The starting design is a 125-residue nanobody against a CENP-V/GFA domain-containing protein from Pseudoalteromonas. Every structure and binding effect here is predicted by computation, and none is measured.

Target sequence: MDKCVNVKCQCGKVRGVVSCGNRLFHNRVVCYCDDCQAFVGHLAQQNVLNEYGGSDVFQVSASQLTFTHGHEEIACLTVTREGVHRWFASCCNSPLGNTMNARWPLVGLLHSCIEENLDDVVGPPSGSVFCKFANAAIPVEIKGPWSHKRVVANLVLKIVLWRLLRKNTPSPFYRQGEPLVKPYCLVDKSN

Starting nanobody: QVQLQESGGGLVQPGGSLRLSCAASGLTSSIPAMGWFRQAPGKEREFVAMILWVGGRTDYADSVKGRFTISRDNGKNTVYLQMDSLKPEDTAVYYCAARVTVPPPGGVPTAEYSWGQGTQVTVSS

Modelled complex:
Amino acid sequence: MDKCVNVKCQCGKVRGVVSCGNRLFHNRVVCYCDDCQAFVGHLAQQNVLNEYGGSDVFQVSASQLTFTHGHEEIACLTVTREGVHRWFASCCNSPLGNTMNARWPLVGLLHSCIEENLDDVVGPPSGSVFCKFANAAIPVEIKGPWSHKRVVANLVLKIVLWRLLRKNTPSPFYRQGEPLVKPYCLVDKSN
Amino acid sequence: QVQLQESGGGLVQPGGSLRLSCAASGLTSSIPAMGWFRQAPGKEREFVAMILWVGGRTDYADSVKGRFTISRDNGKNTVYLQMDSLKPEDTAVYYCAARVTVPPPGGVPTAEYSWGQGTQVTVSS
């Protein structure tokens, strides 16, 4: 039976639901990449990051997420012009999640916008990625049990599965191949 | 309204160095990033380097990577561009640029550049 988690921005205007499915339809990792840190920092929400600069990311397919309220408050940015789409609630600058494009099924939701304790729903993060960008050495107990290679391999397999099952549609973020909200770019090299 | 003040331009021989600085004032908006563009005579303005305000991630044009270094002063709204191993093709007006978010009333946030007046850098024998 599918477990359902609730998405909510800090002020409560943006709300949604996620069908978690079985373990083939979700994943959980901590991401330390520069752009994830820049996204959260731009929103002045550094408390979302762990003390080493990591984002707790709940990964699901696009079709598993539905927004129920506050669609008009959802905004999008990119760090660089061709970068990952980074979705947030503009009403309170709450980070929501990250996507690549309309064809790619992966949505990386930040735990900060999920009401439930994900440890209880899906278990702790399996591992960590991009650890070289962390602010300091990451304790072994925080990194998670899986090696970087195992984390990446598992994610690739899930993305392939989700793409074959066409779980990129319906999408909460894209319509007809285009983002529902035009993103703005933090570092725009063209001008 | 953000105001940007550049300094440090000038004339230098090939292989020489210059350090540009840019101070931002009048901050009533968020500035997620600051950096530098340049415009040579008869050419379009091109990206040189940018530093994100939070986290300090840097990005460079391929033509300057390894030779130019962008940095910022912690606790001040000032960015620097250290330009080493200068070449004649680096000759241009260098503009400080600040990325400013613009929250329109009742609308989706956008971002735009605020520009300095520019400082001339000339690399010539």

Residues are numbered sequentially along each chain, not by an antibody scheme. The nanobody sits mainly along a target loop running from Y184 to K189. In CDR3, T101, P109 and A111 gather around target Y184, while R99 and Y113 hydrogen-bond to the loop's backbone. CDR2 covers target V187 and reaches a helix at D35 and G41, CDR1 meets target H42 and L186, and framework F37 and F47 flank target K189.

Each round mutates the baseline, the best design so far, and is compared with it. All mutations are in the nanobody.

## Round 1: A position in each CDR

What does S30→G + V54→A + R99→M do?

Prediction: Computed binding goes down sharply, and no reliable pose emerges. In the baseline, S30 only grazes target H42, V54 rests against G41, and R99 lies along L186 while hydrogen-bonding to the C185 backbone. Methionine's side chain cannot donate that bond, and alanine offers less surface than valine, but the effects cannot be separated. The starting design stays.

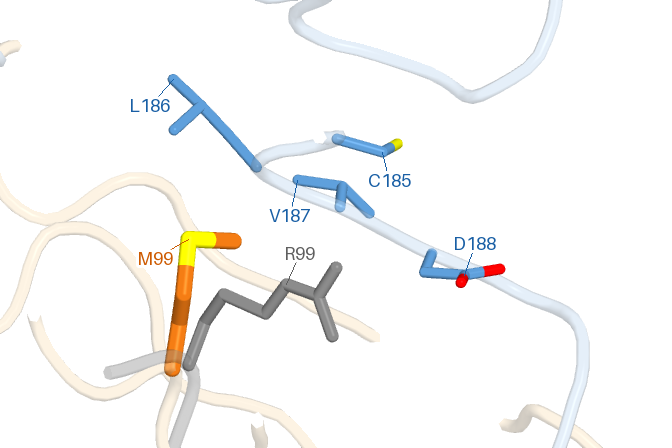
R99→M, with the variant laid onto the earlier pose, showing the old side chain in gray, the new in orange and target C185 through D188 in blue. Throughout, dashed lines are the polar contacts of just the one model drawn; only those that persist from model to model count as bonds in the text.

## Round 2: Position 103

What happens with P103→K in CDR3?

Prediction: The variant comes out ahead. Proline has no lasting contact with the target, whereas lysine lies against target S90. Its long, flexible side chain plausibly extends the interface enough to offset packing lost elsewhere, between nanobody D59 and target K189 and between nanobody R99 and target L186. K103 joins the baseline.

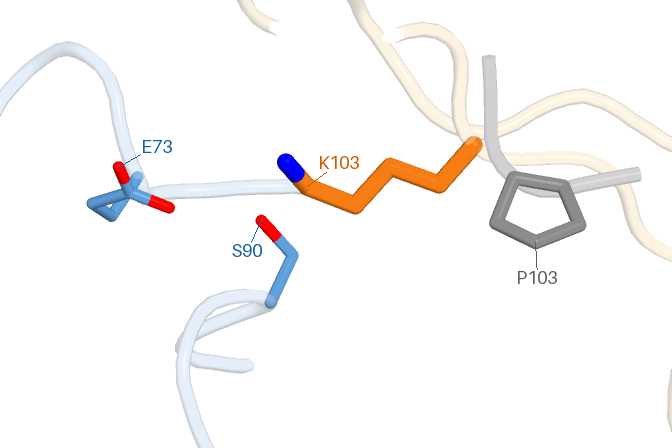
P103→K, with target E73 and S90.

## Round 3: Positions 52, 101 and 109

How does L52→W + T101→L + P109→Q fare?

Prediction: Computed binding goes down. In CDR2, tryptophan keeps leucine's contact with target V187 and adds A38, V79 and L186. In CDR3, L101 reaches target H42 as well as Y184. Q109 hydrogen-bonds to Y184 but gives up proline's contacts with A75 and S90, and nanobody V108 leaves target V181. The many new contacts do not explain the decline, a reminder that touching more need not mean fitting better. None of these mutations is kept.

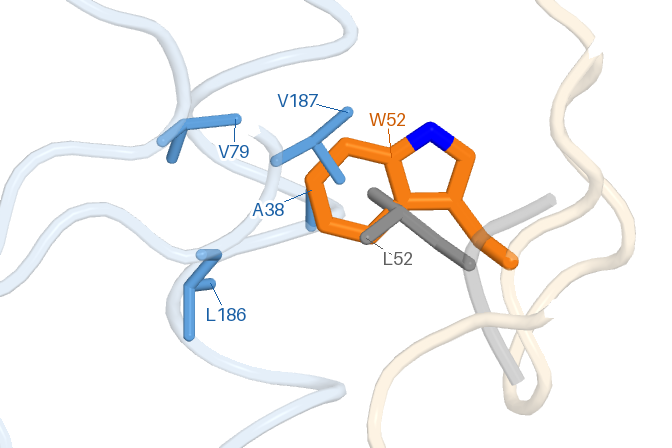
L52→W, with target A38, V79, L186 and V187.

## Round 4: Position 99

What follows from R99→H alone?

Prediction: It falls far behind, with no dependable placement on the target. Arginine donates a hydrogen bond to the target's C185 backbone from the end of a long, positively charged side chain. Histidine is shorter and mostly neutral, so it probably cannot do the same job. The methionine of round 1 would also lack arginine's charged tip. R99 stays.

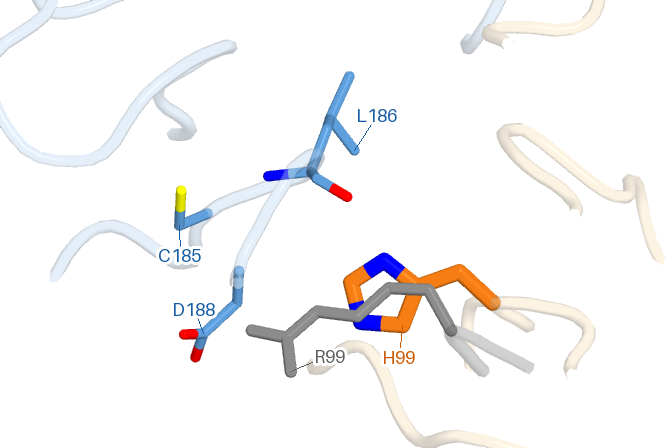
R99→H, with target C185, L186 and D188.

## Round 5: Position 32

Where does P32→N in CDR1 leave the design?

Prediction: Behind the baseline. Proline nestles against target H42 and L186. Asparagine keeps the L186 contact but trades packing against H42 for a hydrogen bond. A polar group must shed water to form such a bond, so the trade may not pay, and proline's ring may also help shape CDR1. P32 is retained.

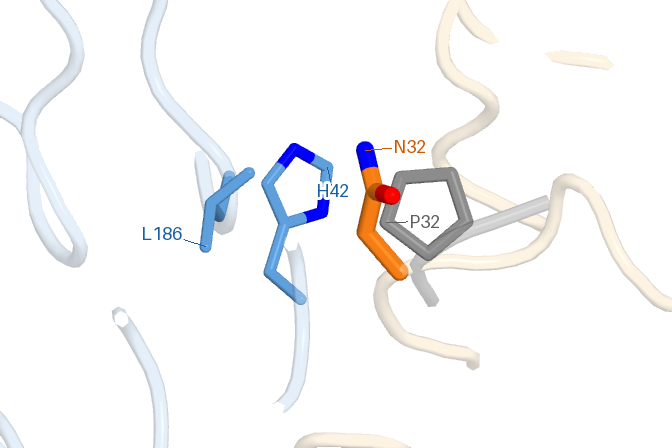
P32→N, with target H42 and L186.

## Round 6: Position 113

What is the effect of Y113→G in CDR3?

Prediction: Computed binding drops steeply, and the pose becomes uncertain. Tyrosine both leans on target D188 and hydrogen-bonds to its backbone. Glycine removes the side chain and makes the main chain more flexible. Since this is the only mutation, Y113 looks like an anchor, and it stays.

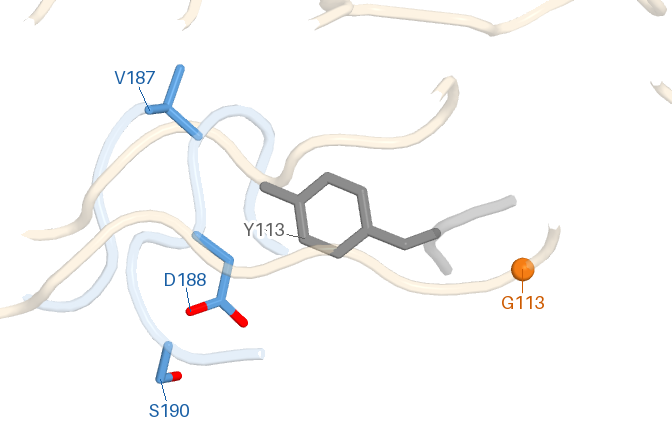
Y113→G, with the variant laid onto the earlier pose, beside target V187, D188 and S190.

## Round 7: Positions 33, 59 and 111

What about A33→M + D59→E + A111→E?

Prediction: The combination lands far behind and has no trustworthy pose. In the baseline, A33 of CDR1 skims target L186, D59 of CDR2 forms a salt bridge with K189, and A111 of CDR3 sits against Y184. All the replacements are larger, so crowding is plausible, and E111 also brings a charge to a nonpolar contact. No single cause can be assigned, and the baseline stands.

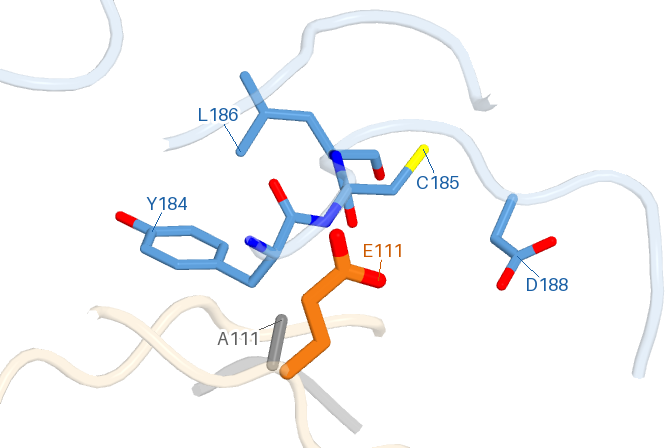
A111→E, with the variant laid onto the earlier pose, beside target Y184, C185, L186 and D188.

## Round 8: Two serines

How does the design respond to T101→S + A111→S in CDR3?

Prediction: Computed binding goes down by a large margin. Both original residues lie against target Y184. S101 leaves that ring and hydrogen-bonds to target H42, while S111 stays and adds a bond to the C185 backbone. The surroundings of Y184 may favor nonpolar cover over extra hydrogen bonds, though neither serine is tested alone. Both are dropped.

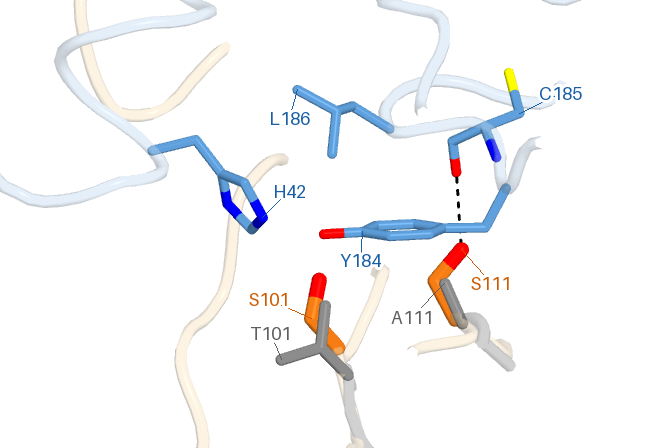
T101→S + A111→S, with target H42, Y184, C185 and L186.

## Round 9: Positions 99, 109 and 113

What comes of R99→Y + P109→L + Y113→H, all in CDR3?

Prediction: This variant trails far behind, without a settled pose. It replaces the residues that hydrogen-bond to the backbone of target C185 and D188, along with the proline touching A75, S90 and Y184. Rounds 4 and 6 suggest that the changes at 99 and 113 could suffice, so we learn little about leucine at 109. The baseline is unchanged.

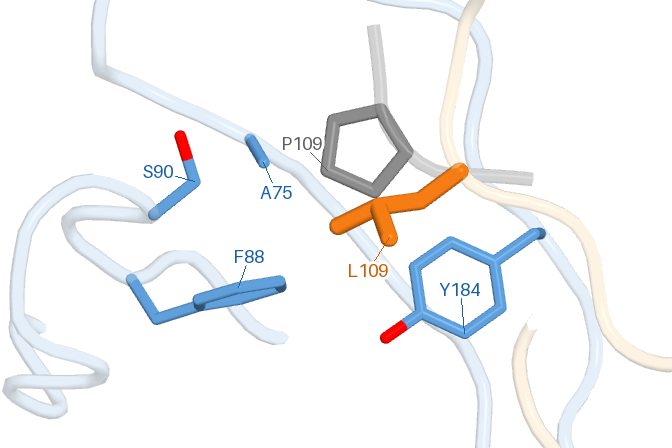
P109→L, with target A75, F88, S90 and Y184.

## Round 10: Positions 102 and 109

What does V102→R + P109→I in CDR3 bring?

Prediction: Computed binding goes up. Neither valine nor arginine at 102 holds a contact with the target. Isoleucine keeps target Y184 and exchanges A75 and S90 for F88, setting a branched hydrocarbon against aromatic rings. Nanobody K103 also gains a hydrogen bond to target S90, while V108 loses its packing against target V181. I109 is the more direct explanation, but this round does not isolate it. Both mutations enter the baseline.

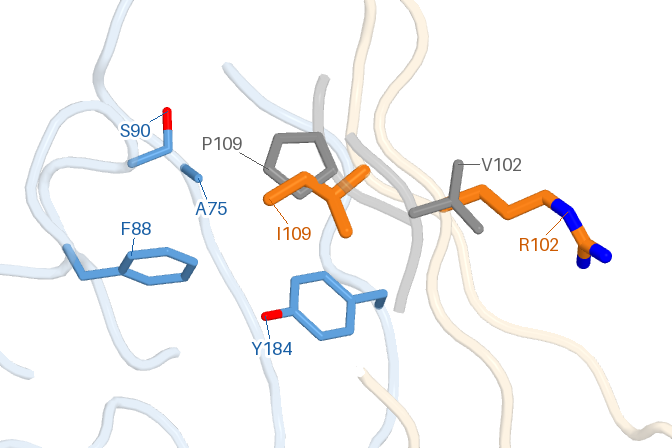
V102→R + P109→I, with target A75, F88, S90 and Y184.

## Round 11: Position 32 again

How does P32→W compare?

Prediction: It comes out far behind, and the nanobody cannot be placed with confidence. Tryptophan is probably too bulky for proline's spot against target H42 and L186. Together with the asparagine result, this suggests a preference for a compact nonpolar residue, or for proline's backbone shape. P32 remains.

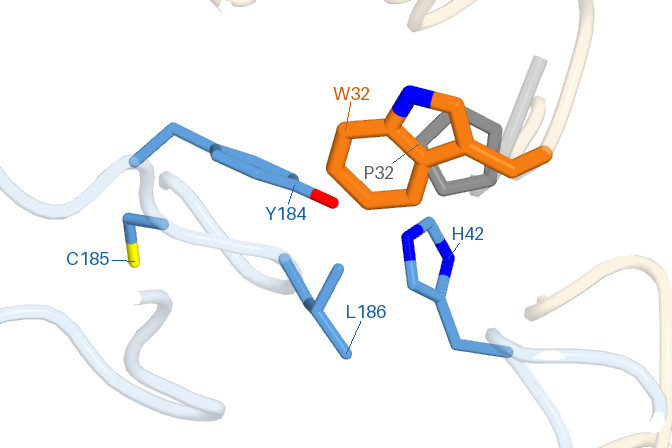
P32→W, with target H42, Y184, C185 and L186.

## Round 12: One carbon at position 109

What changes with I109→V?

Prediction: Computed binding goes down. Valine, one carbon smaller, still meets target Y184 but no longer reaches F88. Although nanobody R99 regains contact with target L186, the result supports the idea that spanning both rings is useful. I109 is kept.

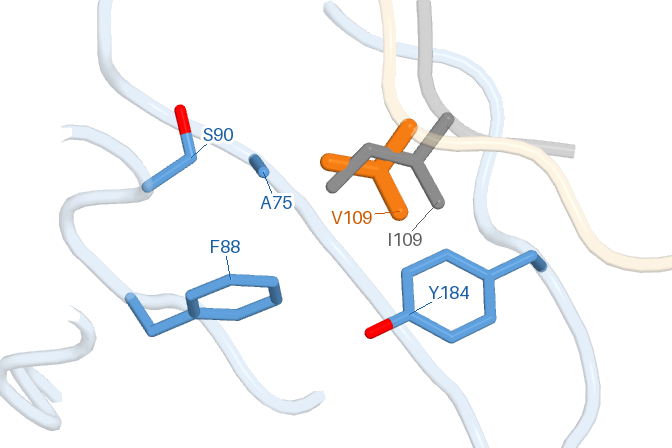
I109→V, with target A75, F88, S90 and Y184.

## Round 13: Positions 33, 59 and 101

Where does A33→P + D59→N + T101→D land?

Prediction: Far behind the baseline, with no credible pose. Asparagine removes the charge that pairs D59 with target K189. Aspartate puts a charge where T101 meets target Y184, and proline constrains CDR1 where A33 brushes target L186. Any of these could contribute, and none is carried forward.

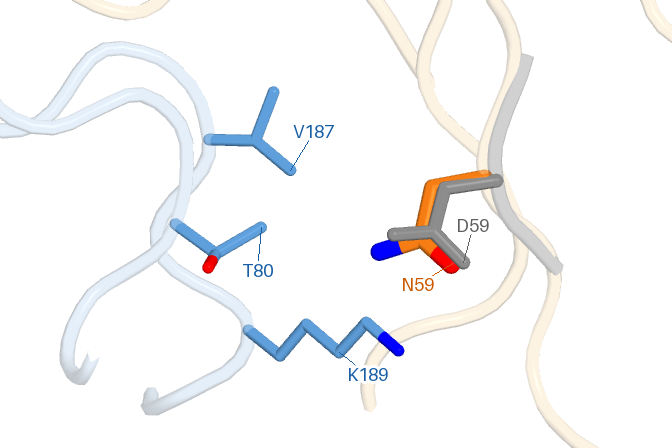
D59→N, with the variant laid onto the earlier pose, beside target T80, V187 and K189.

## Round 14: Two aromatics in CDR2

What results from L52→W + D59→Y?

Prediction: Computed binding falls a long way, and the nanobody adopts a different pose. In the baseline, L52 touches target V187 and D59 pairs with K189. Now W52 meets target D119 and P124, while Y59 hydrogen-bonds to the P125 backbone and lies against E141, G144 and P145. W52 stayed at the original site in round 3, which casts suspicion on Y59, although the other residues differ too. The baseline holds.

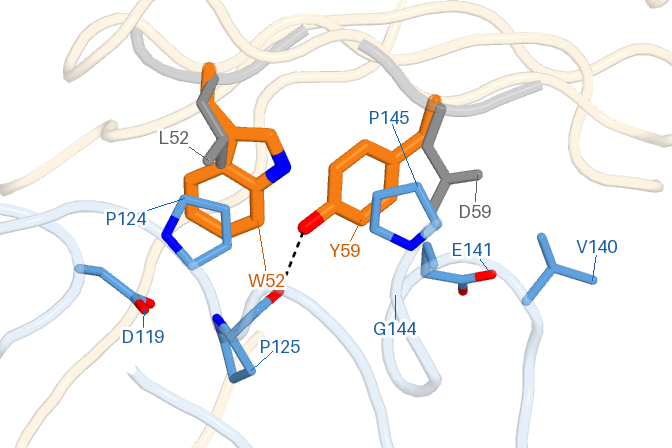
L52→W + D59→Y, with the old binder laid onto the new pose, among target D119, P124, P125, E141, G144 and P145.

## Round 15: Positions 53, 101 and 108

What do we get from W53→T + T101→V + V108→P?

Prediction: This design comes out ahead. Position 53 in CDR2 has no persistent target contact before or after, and P108 in CDR3 gives up valine's faint touch on target V181 and K182. V101 keeps the contact with target Y184 while replacing threonine's hydroxyl with a methyl, which plausibly suits the ring.

Elsewhere, nanobody R57 adds packing and a salt bridge with target D34. Nanobody K103 gains a bond to the target's S90 backbone and loses a salt bridge with E73. The credit cannot be divided, and all three mutations join the baseline.

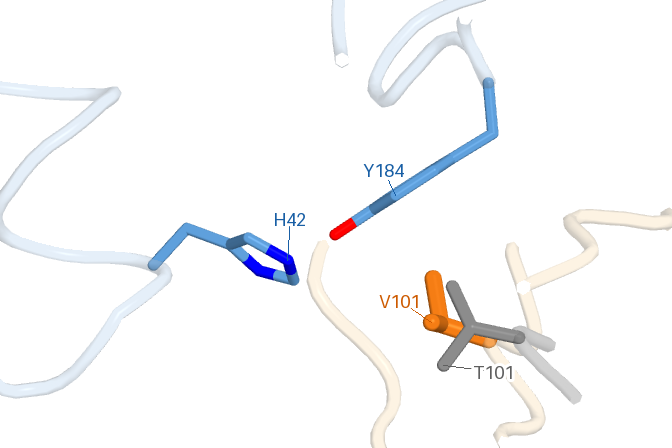
T101→V, with target H42 and Y184.

## Round 16: Positions 50, 57 and 103

What does M50→W + R57→Y + K103→H do?

Prediction: Computed binding goes down heavily. In CDR2, W50 keeps target V187 and adds V79, while Y57 touches D34 and A38 but forfeits arginine's salt bridges to D34 and D35. In CDR3, H103 touches target S90 without lysine's backbone hydrogen bond. Losing positive charge beside an acidic helix is a likely cost, though it is not isolated. These mutations are discarded.

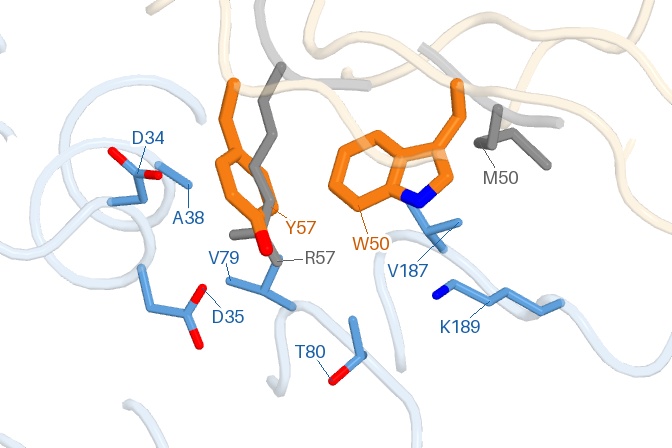
M50→W + R57→Y, with target D34, D35, A38, V79, V187 and K189.

## What the target wants

The best design is that of round 15, far ahead of the start in the prediction. It carries W53→T + T101→V + V102→R + P103→K + V108→P + P109→I.

Final nanobody: QVQLQESGGGLVQPGGSLRLSCAASGLTSSIPAMGWFRQAPGKEREFVAMILTVGGRTDYADSVKGRFTISRDNGKNTVYLQMDSLKPEDTAVYYCAARVVRKPPGGPITAEYSWGQGTQVTVSS

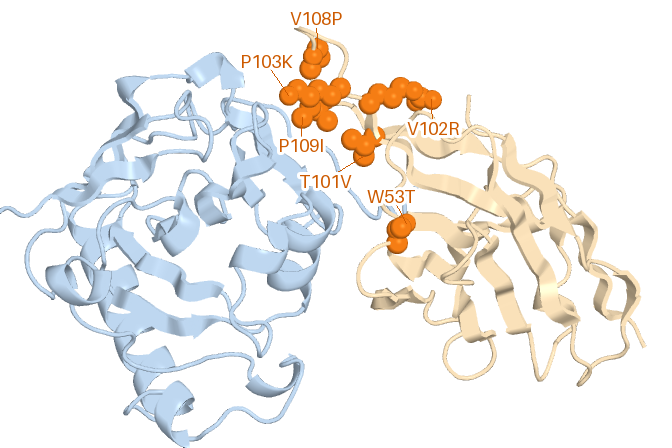
The whole final complex, with the target in pale blue, the nanobody in pale orange and side chains that differ from the start as orange spheres.

The predictions favor a binder that grips the backbone of the target's Y184 to K189 loop with R99 and Y113. In the final model, R99 also forms a salt bridge with target D188. Around target Y184 they favor modest nonpolar side chains: V101, A111 and an isoleucine at 109 long enough to reach target F88. Compact P32 suits target H42 and L186, and lysine at 103 reaches target S90.

With less certainty, because these positions change only alongside others, they favor positive R57 facing target D34 and D35, and acidic D59 beside target K189. Nanobody M50 covers target V187, and framework F37, R45 and F47 meet target K189 and N191.

The predictions argue against replacing R99 or Y113, putting a bulky or polar residue at 32, or shortening I109. More tentatively, they disfavor added polarity around target Y184 and large aromatics at nanobody positions 50, 52, 57 and 59, even when these make new contacts.